Side-chain swaps in a minibinder against a methyl-accepting chemotaxis protein

The target is a methyl-accepting chemotaxis protein from Nostocales.

Target sequence: MKRVQIEQENSEAKTGKLLQYLSENYQKAMTDATEFLKNTSNFLDISLEAVNKEINDLKTSGGATVESSHEAIQDGLVELRSLLTEIQG

Starting binder: EERRRERRENRKGIKDGLKSMKSLRKFVRSLPEDDELSRLMKKLYKKGPEVFAEHRVVLARSAVASGDEEAEEELEEAEEEYEEIVEELEEE

Co-folded model of the target and the binder:
Amino acid sequence: MKRVQIEQENSEAKTGKLLQYLSENYQKAMTDATEFLKNTSNFLDISLEAVNKEINDLKTSGGATVESSHEAIQDGLVELRSLLTEIQG
Amino acid sequence: EERRRERRENRKGIKDGLKSMKSLRKFVRSLPEDDELSRLMKKLYKKGPEVFAEHRVVLARSAVASGDEEAEEELEEAEEEYEEIVEELEEE
């Protein structure tokens, strides 16, 4: 399929292109994509809160040597949040 | 004790989120290649499950280290799923 047809729809925002493609080709998947983005955002918030609390507990208990694993997870989650923000808006 | 319950709830939430992300794998693979938003969605799908699966392992490992015997089975499951996800990423 030539990609030009998707692009030609467009003075619209990046999100508009994705939704338009889904509408034309995958009606069922359109609901799934919206849910995917919402669920990912919610789970990122939950995950960041959880890892931040673990880091704080380790700082309070003096467990600095174990803290680095949780900080690596925190960094990954922050990167995912940045990516999700770019996708959504 | 309250912290153990919180940790279990957090691990469950991360597991559910990972399952939700994996259920859309076929959809994400069908997105067009030359669209910038589609590229970003594919990036999120590749990195997201890896990060969530690793987070699940780290949380389960911490729970086992703190004496939560019920977390031992969860740690095994989390490690197995993490390995599967890493193997899937190697298909690229």

All structures and binding effects here are computed rather than measured, and may be mistaken.

1. p.Leu24Asn + p.Phe52Ala + p.Ala65Glu. In the starting binder, Leu24 touches target Phe36, Phe52 lies against target Phe43, Leu44 and Leu77, and Ala65 has no steady partner. The mutant is predicted to strengthen binding greatly and becomes the incumbent. Asn24 keeps its neighbor and adds a hydrogen bond to target Asn39, Ala52 retains only target Phe43, and Glu65 nears like-charged target Glu67. The new bond or reduced crowding may explain the gain, but no swap is isolated.

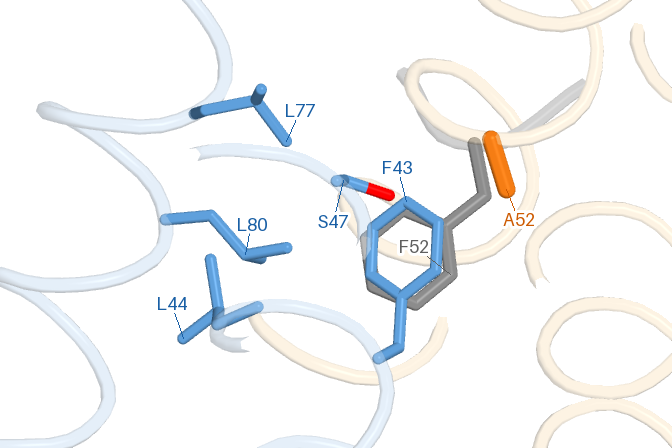
The p.Phe52Ala swap by target Phe43, Leu44 and Leu77, with the old side chain gray, the new one orange and target residues blue. These views use one predicted model apiece and draw its polar contacts as dashes; the description keeps to bonds found in a majority of the models.

2. p.Leu37Met + p.Met41Val + p.Val51His. On binder helix 2, Leu37 touches target Ile87, Met41 target Phe36 and Ile87, and Val51 target Gly76 and Leu77. Predicted binding is sharply reduced from the incumbent's. No reliable pose emerges, so shortening Met41 and putting histidine on a nonpolar patch are only possible causes.

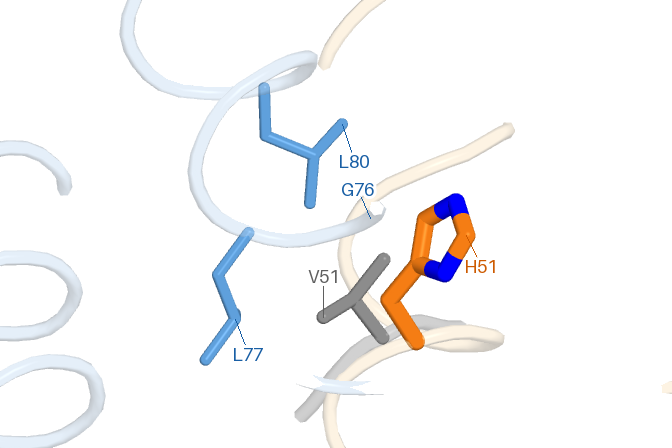
The p.Val51His swap by target Gly76, Leu77 and Leu80.

3. p.Glu6Pro + p.Glu54Thr + p.Leu59Phe. Binder Glu6 pairs with target Lys53, binder Glu54 rests on target Ile73, and binder Leu59 meets the target's own Glu54. The set is computed to be highly unfavorable. Phe59 reaches target Ala50 and Val51, but the other two contacts fade and binder Arg3 loses its salt bridges. Proline may distort the start of helix 1.

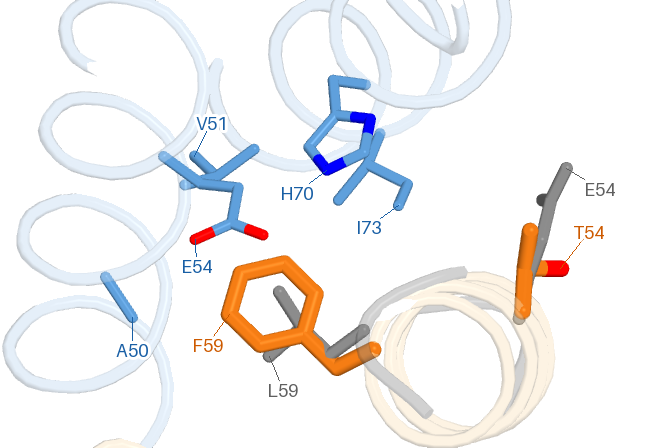
The p.Leu59Phe + p.Glu54Thr swaps by target Ala50, Val51, Glu54 and Ile73.

4. p.Ser20Ala + p.Leu37Arg + p.Gly48Ser. Binder Ser20 contacts target Asn39, including through a backbone hydrogen bond, Leu37 touches target Ile87, and Gly48 grazes target Phe43 and Leu80. The mutant is predicted to stabilize the complex and becomes the incumbent. Ala20 preserves the contacts, Ser48 touches only lightly, and Arg37 stays against target Ile87 while hydrogen bonding to its backbone. Arginine's long stem and polar tip plausibly contribute.

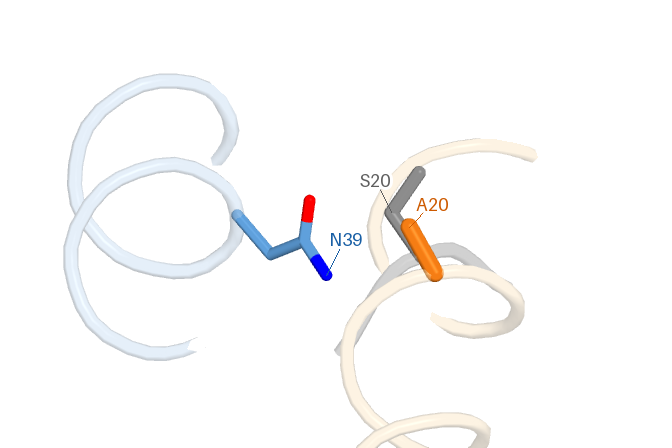
The p.Ser20Ala swap by target Asn39.

5. p.Arg3Lys + p.Phe27His + p.Lys43Ser. Binder Arg3 forms salt bridges with target Glu54 and Asp57, Phe27 covers target Asp32, Ala33 and Phe36, and Lys43 touches target Leu83. These swaps are expected to hurt badly. The pose shifts, Lys3 forms neither bridge, His27 holds only target Asp32, now with a hydrogen bond, and Ser43 scarcely reaches. Positive charge alone may not replace arginine's forked tip.

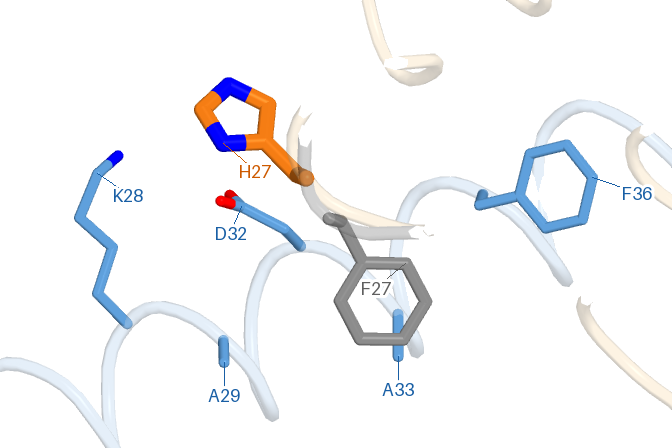
The p.Phe27His swap by target Asp32, Ala33 and Phe36.

6. p.Gly17Ser + p.Lys47Phe + p.Glu54Gly. Binder Gly17 and Lys47 skim target Phe43 and Leu80, respectively, and binder Glu54 rests on target Ile73. Predicted binding is reduced. Ser17 meets target Phe43, Phe47 adds no packing, Gly54 hardly reaches, and binder Met21 loses target Asn39 and Thr40. A side chain at position 17 may nudge helix 1 away.

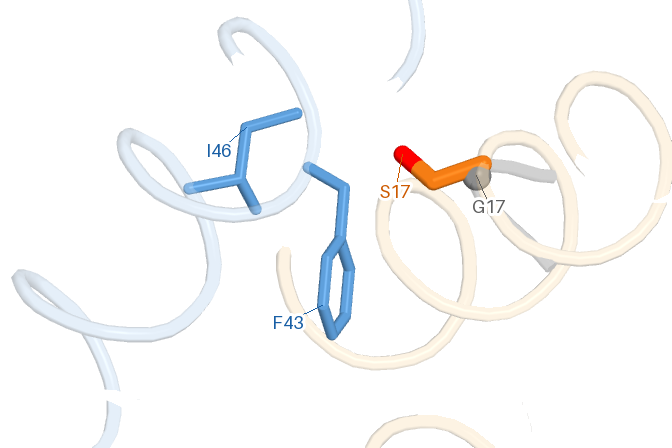
The p.Gly17Ser swap by target Phe43 and Ile46.

7. p.Ser48Val + p.Leu59Tyr + p.Ser62Asn. Binder Ser48 brushes target Thr40, Phe43 and Leu80, Leu59 touches target Glu54, and Ser62 grazes target His70. The mutant is predicted to weaken binding greatly. Val48 packs more closely and Tyr59 and Asn62 both engage target Glu54, but binder Arg3 loses both salt bridges. The larger residues may displace it.

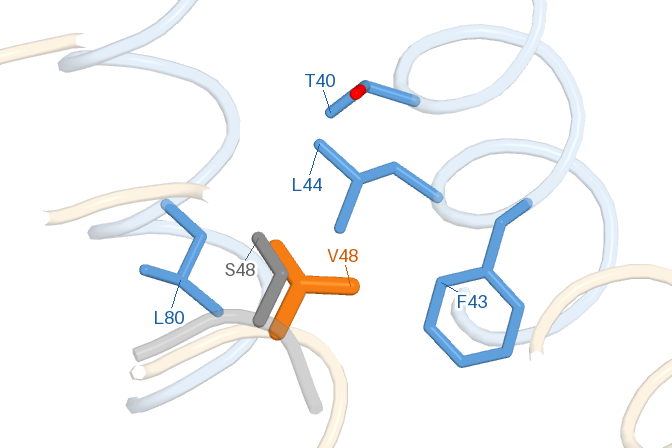
The p.Ser48Val swap by target Thr40, Phe43 and Leu80.

8. p.Ala20Asn + p.Ser23His + p.Tyr45Leu. Binder Ala20 sits on target Asn39, which Ser23 grazes, and Tyr45 skims target Phe36. The combination is predicted to destabilize the complex severely. Asn20 loses the packing and backbone bond, His23 finds no steady partner, and Leu45 remains marginal. Binder Met21 also leaves target Asn39, suggesting little room for bulk nearby.

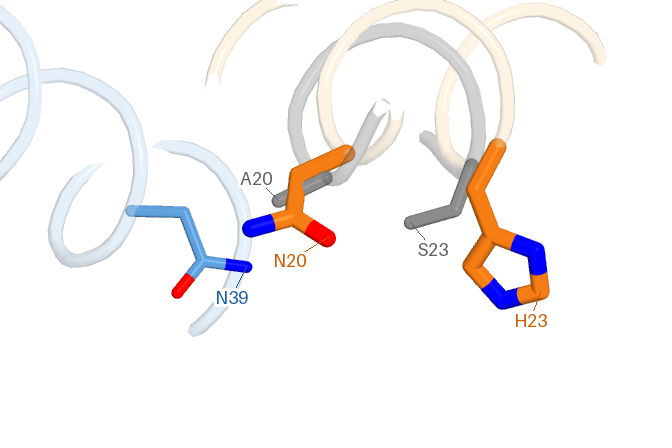
The p.Ala20Asn + p.Ser23His swaps by target Asn39.

9. p.Arg37Glu + p.Val51Ile + p.Glu54Ala. Binder Arg37 bonds to the backbone of target Ile87, Val51 touches target Leu77 and Leu80, and binder Glu54 meets target Ile73. The change is computed to be unfavorable. Ile51 keeps both leucines, while Glu37 and Ala54 retain only glancing contact. Glutamate cannot donate arginine's hydrogen bond, which probably contributes.

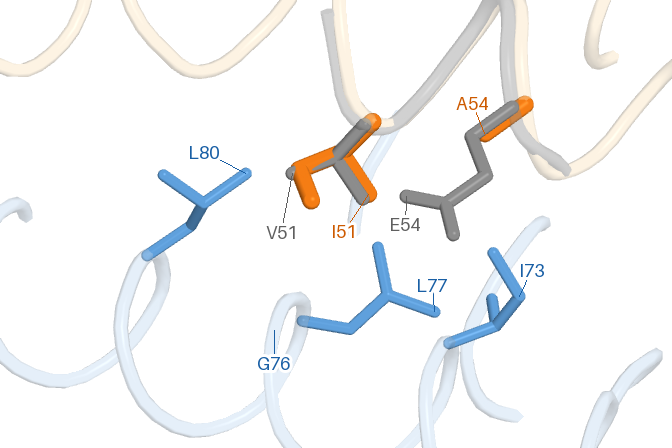
The p.Val51Ile + p.Glu54Ala swaps by target Ile73, Leu77 and Leu80.

10. p.Arg3His + p.Lys43Val + p.Tyr45Leu. Binder Arg3 pairs with target Glu54 and Asp57, Lys43 lies on target Leu83, and Tyr45 brushes target Phe36. Predicted binding is greatly reduced. All three replacements make only faint contact, and binder Arg7 loses its bridge to target Asp57. Short, mostly neutral histidine seems ill suited to this acidic patch.

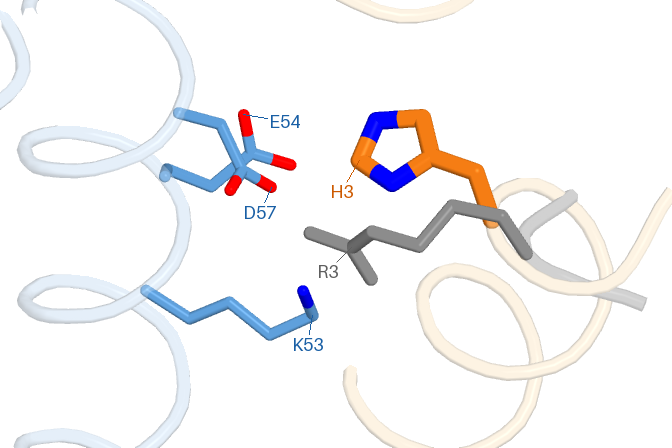
The p.Arg3His swap by target Lys53, Glu54 and Asp57.

11. p.Arg7Ile + p.Met21Phe + p.Leu59Met. Binder Arg7 bridges to target Glu54 and Asp57, Met21 nestles among target Asn39, Thr40 and Phe43, and Leu59 touches target Glu54. The swaps are expected to hurt severely. The pose is too uncertain to give contacts, but isoleucine cannot form salt bridges, and a rigid ring may not fit at position 21.

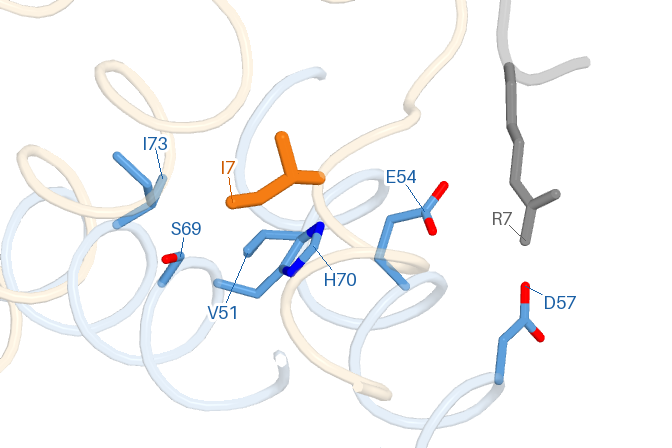
The p.Arg7Ile swap, overlaid on the incumbent's pose, by target Glu54 and Asp57.

12. p.Arg3Glu + p.His55Met + p.Val58Gln. Binder Arg3 pairs with target Glu54 and Asp57, His55 touches target Ser47, Val51 and Ile73, and Val58 covers target Ser69, His70 and Ile73. The mutant is predicted to weaken binding sharply. Glu3 faces like-charged target Asp57, and Gln58 keeps only target Ile73. These costs apparently outweigh any benefit from Met55 reaching target Phe43 and Leu77.

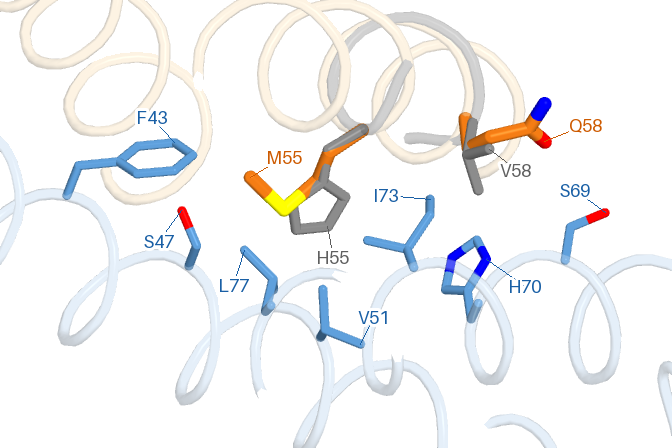
The p.His55Met + p.Val58Gln swaps by target Phe43, Ser47, His70 and Ile73.

13. p.Phe27Leu + p.Glu54Asp + p.Ser62Pro. Binder Phe27 covers target Asp32, Ala33 and Phe36, binder Glu54 meets target Ile73, and Ser62 skims target His70. The set is computed to be strongly unfavorable. Leu27 loses target Phe36, Asp54 scarcely touches, and Pro62 has no steady contact. Lost aromatic packing and a proline in helix 2 are both plausible causes.

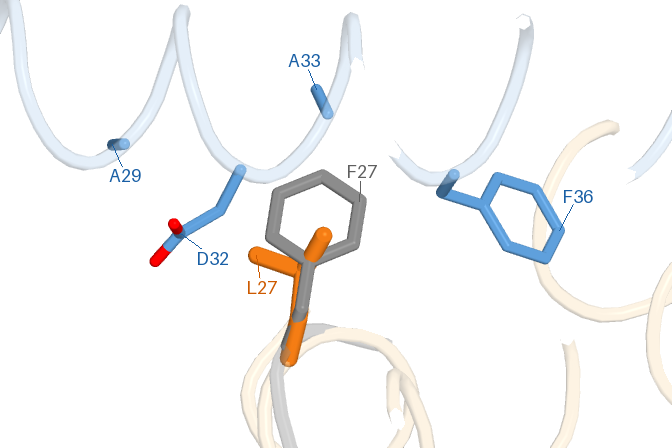
The p.Phe27Leu swap by target Asp32, Ala33 and Phe36.

14. p.Ile14Met + p.Met41Val + p.Val58His. Binder Ile14 touches target Ser47, Met41 spans target Phe36 and Ile87, and Val58 meets target Ser69, His70 and Ile73. The mutant is predicted to destabilize the complex greatly. The binder has no dependable placement. Val41 may be too short, or His58 too bulky.

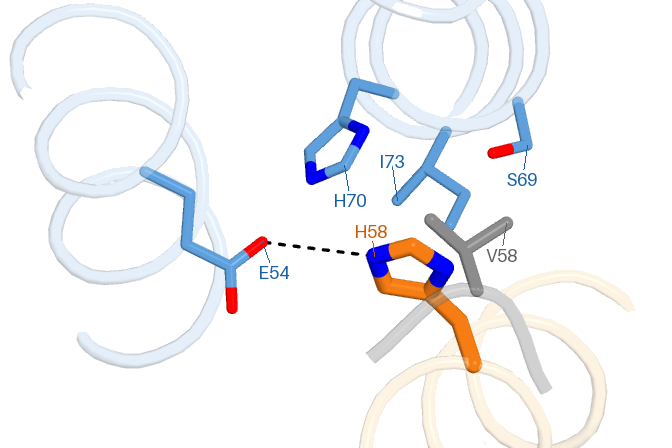
The p.Val58His swap by target Ser69, His70 and Ile73.

15. p.Asn24Met + p.Met41Val + p.Glu54Phe. Binder Asn24 bonds to target Asn39 and, like Met41, touches target Phe36, while binder Glu54 rests on target Ile73. Predicted binding is steeply reduced, with no trustworthy pose. Methionine lacks asparagine's hydrogen-bonding amide. All three mutants carrying Val41 lack a clear pose, which implicates that swap without isolating it.

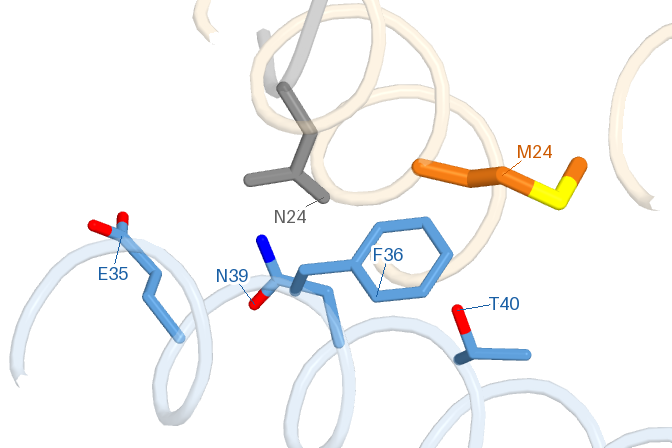
The p.Asn24Met swap, overlaid on the incumbent's pose, by target Phe36 and Asn39.

16. p.Met21Glu + p.Val28Ile + p.Glu54Asp. Binder Met21 touches target Asn39, Thr40 and Phe43, Val28 meets target Phe36, and binder Glu54 meets target Ile73. The swaps are expected to hurt. Ile28 and Asp54 keep their partners, but Glu21 retains only target Phe43, and binder Arg7 loses a salt bridge. Charge beside an aromatic face is probably costly.

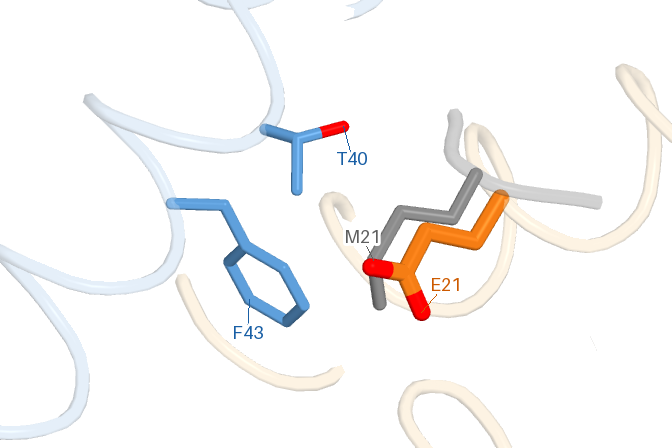
The p.Met21Glu swap by target Thr40 and Phe43, with the incumbent overlaid on the mutant's pose.

17. p.Met21Trp + p.His55Val + p.Val58Ala. Binder Met21 lies among target Asn39, Thr40 and Phe43, while His55 and Val58 share target Ile73. The mutant is predicted to weaken binding severely. Its placement is unresolved. Tryptophan may overfill its site while the smaller residues leave gaps.

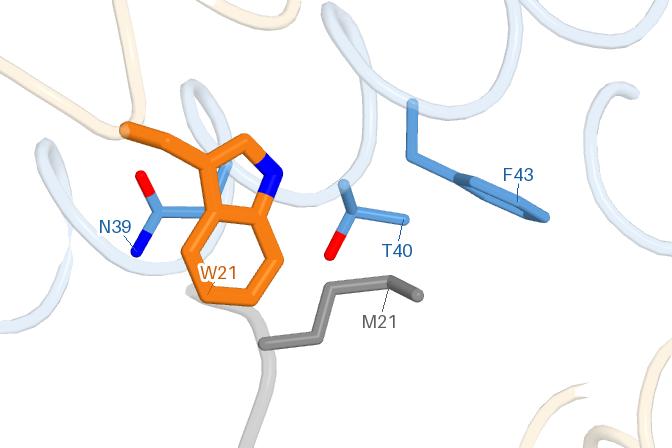
The p.Met21Trp swap, overlaid on the incumbent's pose, by target Asn39, Thr40 and Phe43.

The best design is mutant 4, carrying p.Ser20Ala + p.Leu24Asn + p.Leu37Arg + p.Gly48Ser + p.Phe52Ala + p.Ala65Glu. Its predicted binding is greatly improved over the start, and its interface is modelled with confidence.

Final binder: EERRRERRENRKGIKDGLKAMKSNRKFVRSLPEDDERSRLMKKLYKKSPEVAAEHRVVLARSAVESGDEEAEEELEEAEEEYEEIVEELEEE

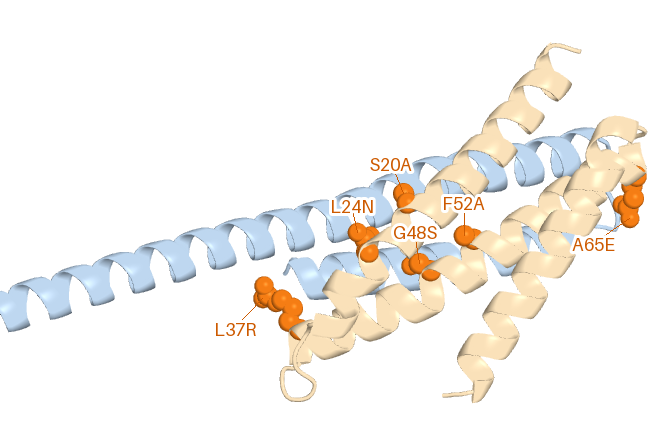
The final complex, with the target pale blue, the binder pale orange and side chains that differ from the start as orange spheres.

On binder helix 1, the predictions favor arginines at 3 and 7 facing target Glu54 and Asp57. Around target Asn39 they favor a small residue at 20, flexible, nonpolar Met21 and hydrogen-bonding Asn24, with aromatic Phe27 against target Phe36. On helix 2, they favor Arg37 at the backbone of target Ile87, and nonpolar Leu40, Met41, Leu44 and Val51 along the target's hydrophobic face. They also favor small residues at 48 and 52, and binder Glu54, His55 and Val58 around target Ile73.

The predictions disfavor prolines in the helices, acidic residues at binder positions 3, 21 or 37, aromatic rings at 21 or 59, valine at 41, and extra packing gained at the expense of the arginine salt bridges. Because the swaps come in groups, each single-position preference remains an inference.